Redesigning a Two-Helix Minibinder Against an Rrf2 Family Regulator

The target is an Rrf2 family transcriptional regulator from Gemmatimonadota, possibly one domain of it.

Target sequence: MRVTTWAEYGLIVAAHLARRDSEAPMPARELAGEEGLPADYVEQILLKLRRAGIVRSARGARGGYTLARPPESVSVRDVIEAAEHRTFQVNCDSRPVHPHRCGPGGDCAIRPVWRALQLRIDQLLDSVSLADLSRGEAAVEELVSQSV

Starting design, a minibinder of 86 residues: GMSRGERLERELERLRAEQRELRREAREIFRDLWEASERFKGNKALRRLVKFIMKIAREVLRAARRILREAIEEVRRALRELRRRR

In silico complex, binder last:
């Protein structure tokens, strides 16, 4: 299971926009400076988030980015998929490391378990919104402690 | 053609290879999640989320280890049974 730099920066950037009290667009370079991230990566991330409909851009001297949807309508999964086109991948279909273990049509005793892990991770990532992240660690702790 | 005994021996080898790969994947999963936790150090909410993913991964990997162990024992029992009937 891998978390790429794109997914990590995507979550940081989206969470930053969700935490802002201001409706004014956030310039990409200013966001990068505040989070200590490489500006070129933040610009690429914002373009990916815009293509996914998570952020919108505004032109001009006061231009920049804002969320395109309410933060409670954007899940952590939405951001990860926008940043890298996939969620975390743990199943045999995405990482076949042994032909008879994980190949299509192969007899793989643990394939259903990998699929169950993937489902559990996806469900968790769907259940946490940018609004939850902006409310802080205690809110996330409460939300995840209530899940079965 | 392979005999029934030879098929069972190959199945056991395959399952043991799956055990080794499961341990490798587990180490990679937790290494990757720990690294993500370090990169989210400035965002406590994201760190907590990663820690919960780790908890889920631990639960599922425990189940995977159990399933694989039981499958291996099932094949070993079949081999012992086949060898006793000779």
């Amino acid at each position: 299971m891998r978390v790429t730099t794109w997914a990590e920066y995507g979550l940081i950037v989206a969470a930053h926009l969700a935490r802002r009290d201001s409706e004014a667009p956030m310039p990409a370079r200013e966001l990068a400076g505040e989070e200590g991230l490489p500006a070129d990566y933040v610009e690429q991330i914002l373009l990916k988030l815009r293509r996914a409909g998570i952020v919108r851009s505004a032109r001009g001297a006061r231009g920049g980015y804002t969320l395109a949807r309410p933060p409670e309508s954007v899940s952590v999964r939405d951001v990860i998929e926008a940043a890298e086109h996939r969620t975390f991948q743990v199943n045999c279909d995405s990482r076949p490391v042994h032909p008879h273990r994980c190949g299509p049509g192969g007899d793989c005793a643990i394939r259903p378990v990998w699929r169950a892990l993937q489902l559990r991770i996806d469900q968790l990532l769907d259940s946490v919104s940018l609004a939850d992240l902006s409310r802080g660690e205690a809110a996330v702790e409460e939300l995840v402690s209530q899940s079965v | 053609g392979m005999s029934r005994g030879e098929r069972l021996e190959r199945e056991l080898e395959r399952l043991r290879a799956e055990q080794r790969e499961l341990r490798r994947e587990a180490r990679e999963i937790f290494r990757d999640l720990w690294e993500a936790s370090e990169r989210f150090k400035g965002n406590k909410a994201l760190r907590r989320l990663v820690k919960f993913i780790m908890k889920i991964a631990r639960e599922v990997l425990r189940a995977a280890r159990r399933i694989l162990r039981e499958a291996i024992e099932e094949v070993r029992r079949a081999l012992r049974e086949l060898r006793r009937r000779r």

Every structure and every effect on binding described here is the output of a prediction model, not of a laboratory measurement.

Round 1. The single mutation is D32N, in helix 1 of the binder. Asp32 rests against the target's Met1. The swap keeps the size of the side chain but removes its negative charge. Binding is predicted to stay about the same, so the starting design remains the running best. Asn32 forms an H-bond to the backbone of Met1 and touches the target's Arg2. Perhaps the new H-bond and the lost charge near Arg2 roughly cancel.

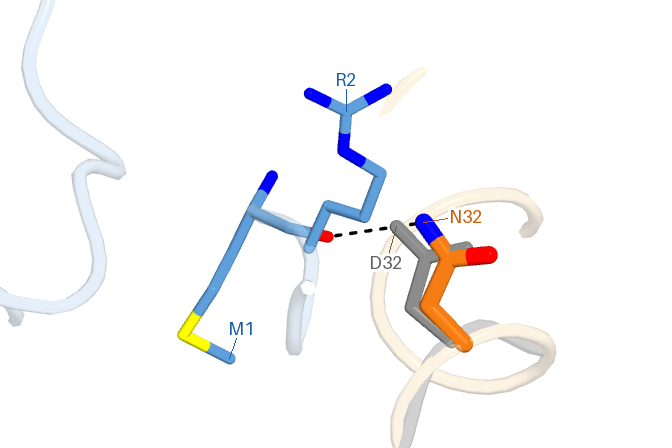
D32N beside the target's Met1 and Arg2, with the old side chain in gray, the new one in orange and the target's residues in blue. Throughout, dashed lines are the polar contacts of just the one model drawn; the description keeps to bonds found in a majority of the models.

Round 2. Three mutations are made to the starting design: E11D + L33M + A45L. In helix 1, Glu11 has no lasting contact with the target, while Leu33 lies against Met1. Ala45, early in helix 2, sits close to the target's Leu133 and Gly136. The trio is predicted to weaken binding, and none of it is kept. The model finds no reliable placement for this variant, so its new contacts can't be read. One possible reason is that the larger Leu45 crowds a spot where alanine fits, but the three mutations are not separated.

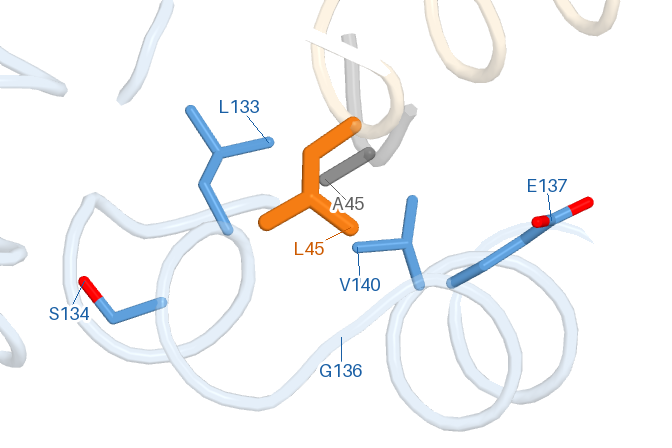
A45L near the target's Leu133, Gly136 and Val140.

Round 3. The starting design now takes E21R + L46D + E59D. Glu21, in helix 1, touches the target's Val97 and Arg101. In helix 2, Leu46 lies against Leu11 and Leu133, and Glu59 forms a salt bridge with Arg120. Together the mutations are predicted to weaken binding greatly, and the running best is unchanged. Again there is no trustworthy pose to describe. Misplaced charge is a likely cause: Arg21 would bring positive charge towards Arg101, and Asp46 would put negative charge among leucines. The shares of the three can't be told apart.

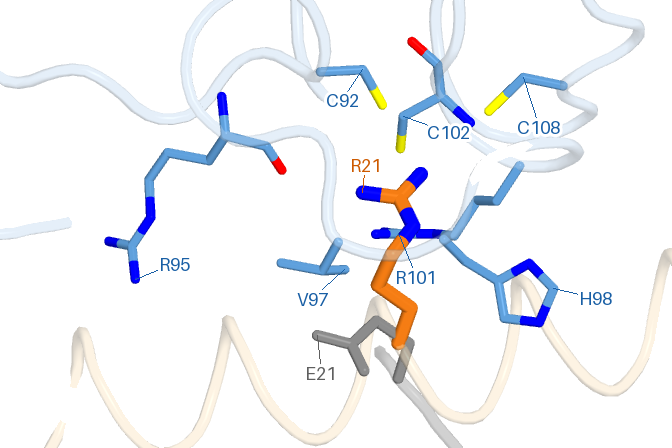
E21R, laid onto the earlier design's pose, near the target's Val97, His98 and Arg101.

Round 4. The next set is L15F + L49M + L61N. Leu15, in helix 1, makes no steady contact. Leu49, in helix 2, is held between the target's Val76 and Leu124, and Leu61, further along, rests on Trp114. The combination is predicted to weaken binding, so the starting design still stands. The model gives no dependable pose. Polar Asn61 is probably a poorer partner for Trp114 than leucine, though the other two mutations may contribute.

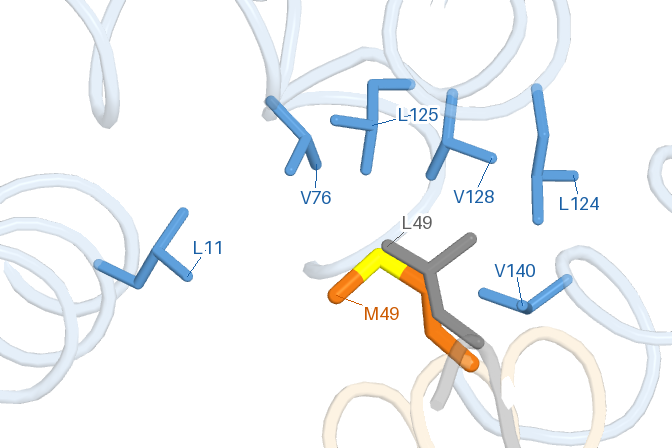
L49M among the target's Val76, Leu124, Leu125 and Val128.

Round 5. N43H is tried alone, in the loop joining the two helices. Asn43 only grazes the target's Ala15 and Arg19. This mutation is predicted to strengthen binding greatly, and it is carried forward in the new running best. His43 rests against Ile12 and forms an H-bond to Glu35. Elsewhere, Leu33 reaches Phe88 and Phe52 reaches Val148, while Glu28 loses its salt bridge with Arg95. Since nothing else was changed, the gain belongs to this mutation. Histidine probably suits the site because its ring can meet a nonpolar side chain and also form an H-bond.

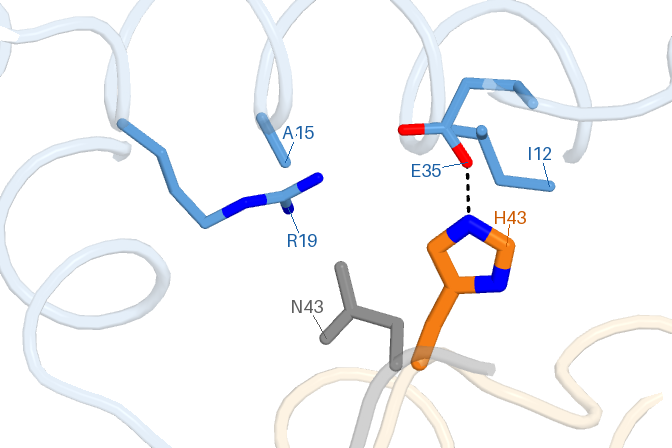
N43H near the target's Ile12, Ala15, Arg19 and Glu35.

Round 6. Onto the N43H design go E25K + R48V + F52K. Glu25, in helix 1, touches the target's Val97 and Trp114. In helix 2, Arg48 lies along Glu137, Val140 and Glu141, with a salt bridge to Glu141, and Phe52 sits against Leu124, Val144 and Val148. The set is predicted to strengthen binding, and all three mutations join the running best. Lys25 stays on Trp114. Val48 touches the same three residues without the salt bridge. Lys52 keeps Leu124 and Val144 and adds an H-bond to the backbone of Val144. That added bond may help, but no variant isolates it.

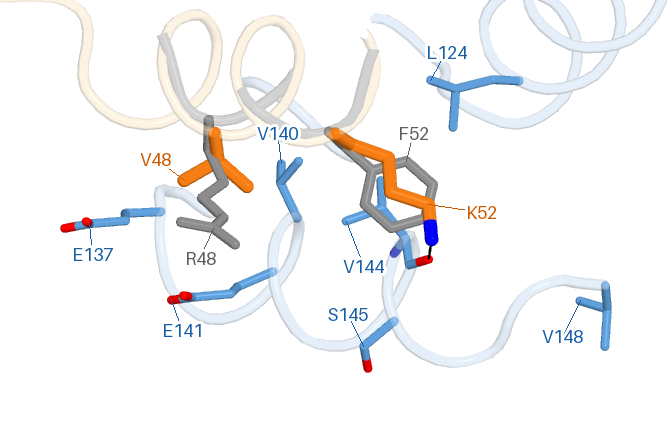
R48V and F52K near the target's Leu124, Glu137, Val140, Glu141 and Val144.

Round 7. The new running best receives E18G + R39N + E59W. In helix 1, Glu18 touches Ala109 and forms an H-bond to its backbone, and Arg39 makes a salt bridge with the target's Glu8. Glu59, in helix 2, pairs with Arg120. Binding is predicted to be essentially unchanged, and the mutations are dropped. Gly18 merely brushes Ala109 and Ile110, Asn39 keeps an H-bond to Glu8, and Trp59 scarcely meets Arg120. Arg14 and Glu21 pick up contacts with Ala109 and Cys102. The contacts don't explain why such losses cost so little.

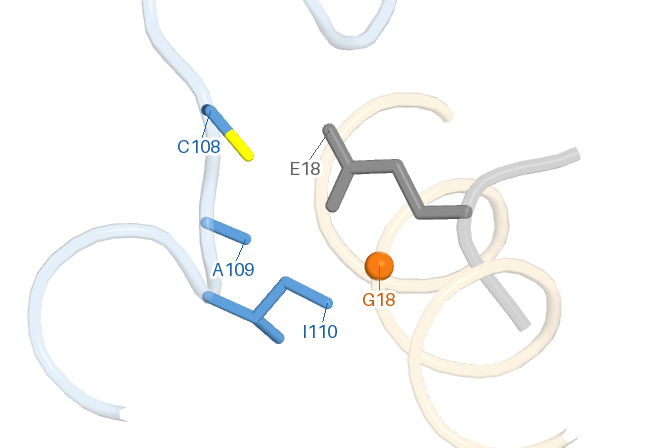
E18G near the target's Cys108, Ala109 and Ile110.

Round 8. The mutations are R10K + R14K + I53R. Arg10 and Arg14, in helix 1, have no lasting contact in the running best. Ile53, in helix 2, lies against the target's Ile121. The result is predicted to be level with the running best, which stays as it was. Lys14 gains a salt bridge with Asp107 and an H-bond to its backbone, and Arg53 still touches Ile121. Against that, Ile29 loses Met1, and Leu49 trades Leu124 and Leu125 for Val128 and Val140. The new charge pairing may offset the lost nonpolar contacts.

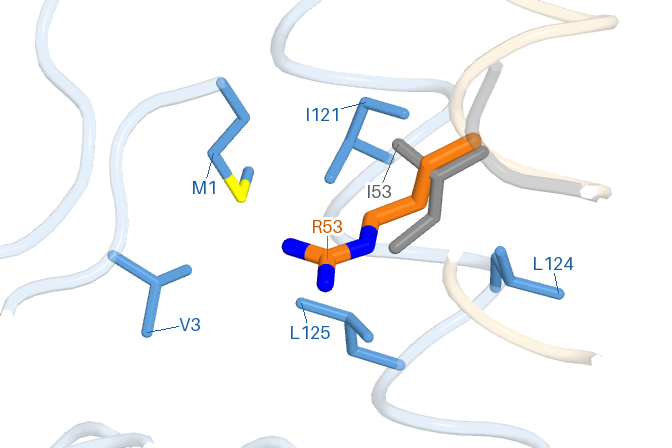
I53R near the target's Met1, Val3, Ile121, Leu124 and Leu125.

Round 9. K25S + V48K + V60I are made together. Lys25 rests on Trp114, Val48 lies along Glu137, Val140 and Glu141, and Val60, in helix 2, touches the target's Leu117. The trio is predicted to weaken binding greatly and is not kept. Ser25 remains near Trp114, and Ile60 adds contact with Arg120. Lys48 makes a salt bridge with Glu137 but no longer touches Val140 or Glu141. Elsewhere, Glu59 loses its salt bridge with Arg120. Giving up the nonpolar contact at Val140 may cost more than the new charge pair returns, but the mutations are not separated.

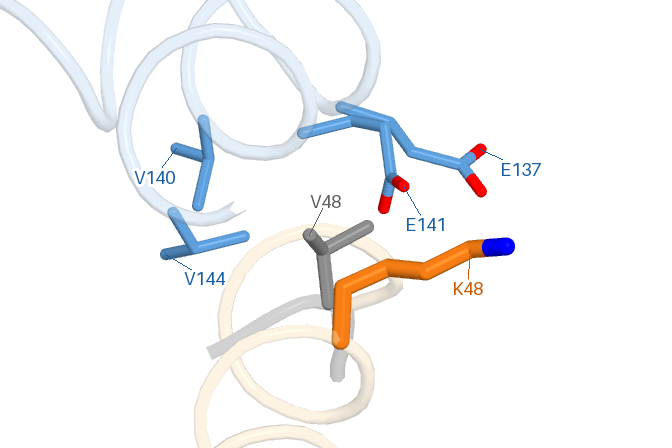
V48K near the target's Glu137, Val140, Glu141 and Val144.

Round 10. D32N returns, alone, on the current running best. Here Asp32 makes only marginal contact with Met1 and Arg2. The mutation is predicted to leave binding about where it was, and it is not carried forward. Asn32 grazes Arg2 and Glu8 instead, and Ile56 loses its contact with Leu124. With such slight contact before and after, the missing charge probably has little to act on.

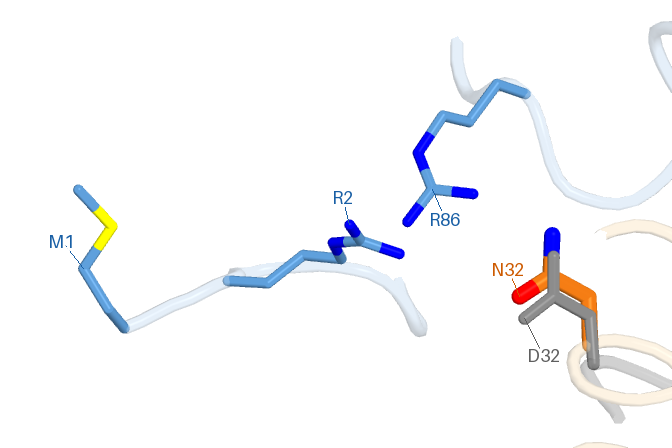
D32N near the target's Met1, Arg2 and Arg86.

Round 11. D32N appears once more, now as D32N + K52H + A64G. Asp32 grazes the end of the target chain, Lys52 touches Leu124 and Val144 with an H-bond to the backbone of Val144, and Ala64, late in helix 2, sits on Val113. Binding is predicted to hold steady, and the running best is unchanged. His52 keeps all of the contacts of Lys52, Asn32 still only grazes, and Gly64 barely reaches Val113, which Val60 now touches. Histidine, like lysine, offers both a nonpolar surface and a polar group, which may be why the exchange is tolerated.

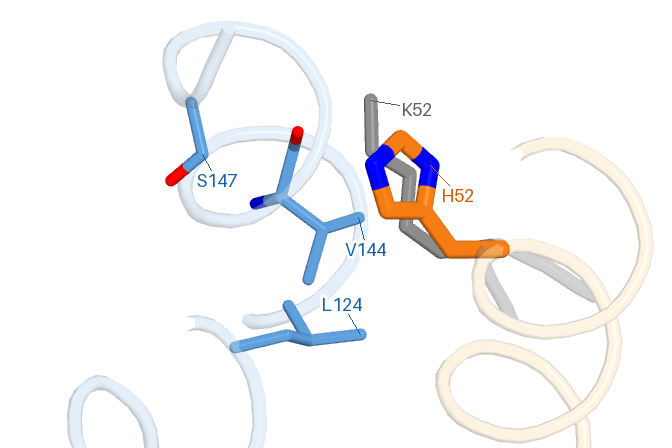
K52H near the target's Leu124, Val144 and Ser147.

Round 12. The set is E18H + L49Y + I56T. Glu18 holds the backbone of Ala109, Leu49 is surrounded by Val76, Leu124 and Leu125, and Ile56, in helix 2, touches Arg120 and Leu124. The mutations are predicted to weaken binding greatly, and none is retained. With no reliable pose, the new contacts are unknown. Tyr49 is larger than leucine and carries a polar group into nonpolar surroundings, a plausible but unisolated cause.

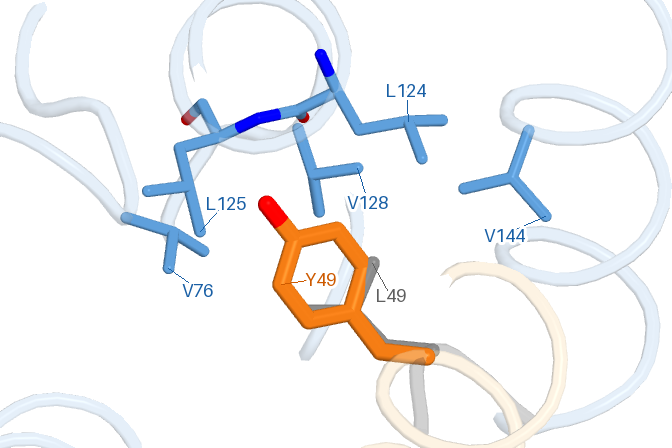
L49Y near the target's Val76, Leu124, Leu125, Val128 and Val144.

Round 13. K25E + L33Q + L49A follow. Lys25 rests on Trp114, Leu33 scarcely meets Met1, and Leu49 has the same three nonpolar neighbors as before. A large weakening is predicted, so the running best stays. Glu25 still touches Trp114, Gln33 touches nothing steadily, and Ala49 only brushes Leu124 and Val140. Glu18 gains a salt bridge with Arg101, yet the prediction remains poor. Ala49 is probably too small to replace the nonpolar contact of leucine, though the other mutations may also matter.

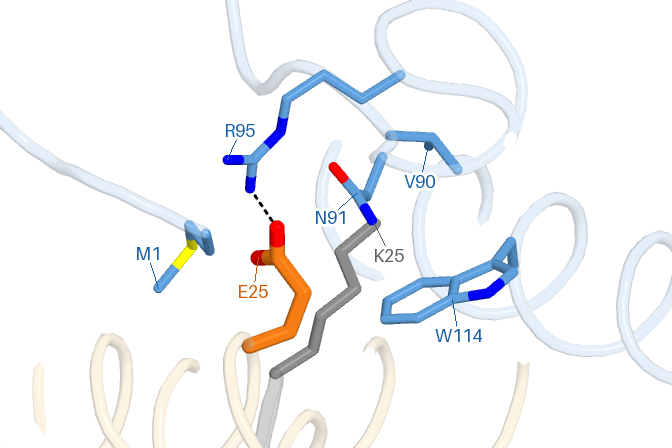
K25E near the target's Met1, Val90, Asn91, Arg95 and Trp114.

Round 14. E18N + V48M + A64K are tried on the same design. Glu18 holds Ala109, Val48 lies along Glu137, Val140 and Glu141, and Ala64 sits on Val113. The trio is predicted to weaken binding and is set aside. Asn18 moves to Ile110 and loses the H-bond to Ala109, Met48 loses Val140, and Lys64 stays on Val113. Ala45 also loses Leu133 and Gly136. The reduced nonpolar contact in helix 2 may explain the drop, but no single mutation can be blamed.

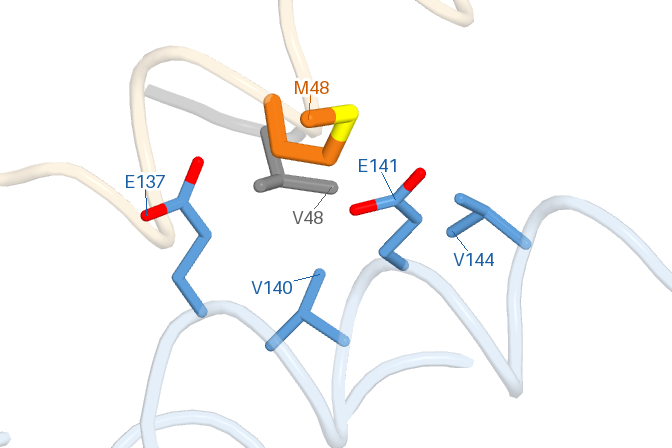
V48M near the target's Glu137, Val140, Glu141 and Val144.

Round 15. K44Q is made alone, at the start of helix 2, where Lys44 rests against the target's Glu137. Binding is predicted to be about the same, and lysine stays in the running best. Gln44 still touches Glu137. Small shifts appear elsewhere: Ile53 gains Met1, while Ile56 loses Leu124. The positive charge at position 44 seems to add little, even beside a glutamate.

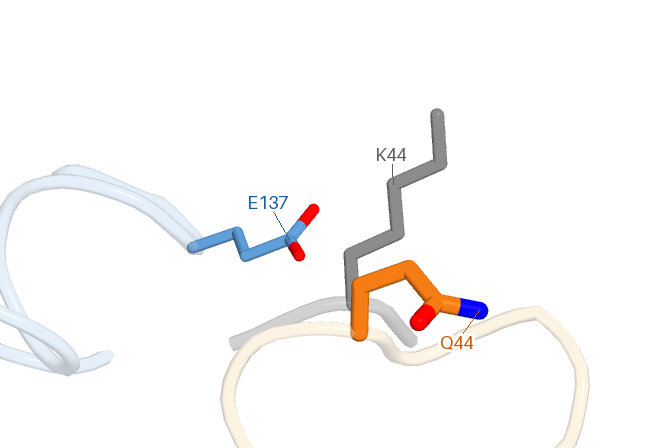
K44Q beside the target's Glu137.

Round 16. The mutations are K44G + L49I + A64G. Lys44 touches Glu137, Leu49 lies among Val76, Leu124 and Leu125, and Ala64 sits on Val113. Together they are predicted to strengthen binding, and all three enter the running best. Gly44 and Gly64 barely reach their former partners, and Ile49 now rests on Val128. Arg39 gains an H-bond to the backbone of Val3, and Ile53 gains Leu124, while Phe40 loses Ile12. These contacts don't clearly account for the improvement, and its source among the three is unknown.

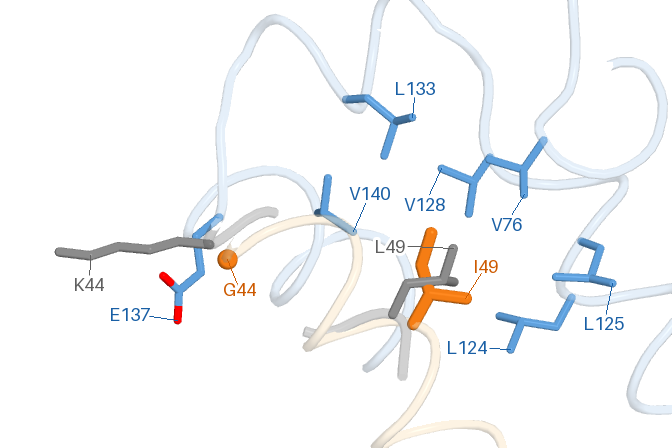
K44G and L49I near the target's Val76, Leu124, Val128, Glu137 and Val140.

The overall best is the design from round 16, carrying E25K, N43H, K44G, R48V, L49I, F52K and A64G. It is predicted to bind far more strongly than the starting design.

Final design: GMSRGERLERELERLRAEQRELRRKAREIFRDLWEASERFKGHGALRVIVKKIMKIAREVLRAGRRILREAIEEVRRALRELRRRR

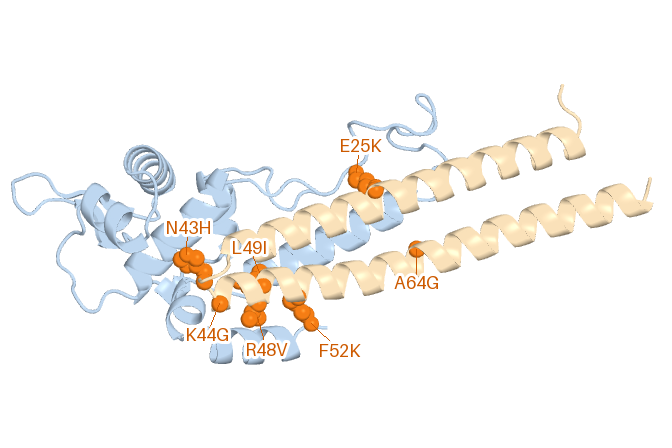
The whole final complex, with the target in pale blue, the binder in pale orange and the side chains that differ from the start as orange spheres.

What this target wants from a binder, as far as the predictions go, is a largely nonpolar helix 2, a helix 1 that adds polar contacts, and a histidine in the loop between them. His43 is the clearest lesson, because it was tested alone: the site by Ile12 and Glu35 favors a ring that can also form an H-bond.

In helix 2, position 48 favors a compact nonpolar residue. Valine came in with a gain, while the sets containing lysine or methionine did worse. Position 49 also appears to need a nonpolar side chain of the right size: isoleucine belongs to the best set, and the sets with methionine, tyrosine or alanine all fell back. Position 52 favors a side chain that touches Leu124 and Val144 and forms an H-bond to the backbone of Val144, as lysine and histidine both do. Leu46 and Leu61 are best left nonpolar, though each was changed only in company.

In helix 1, Lys25 looks better than glutamate or serine beside Trp114, again without an isolated test. Position 32 tolerates aspartate or asparagine equally, and position 44 tolerates lysine or glutamine.

The predictions advise against putting charge among the target's leucines, and against counting on a new salt bridge to repay lost nonpolar contact. Mutations tested only in groups, including both glycines, deserve single tests before anyone relies on them.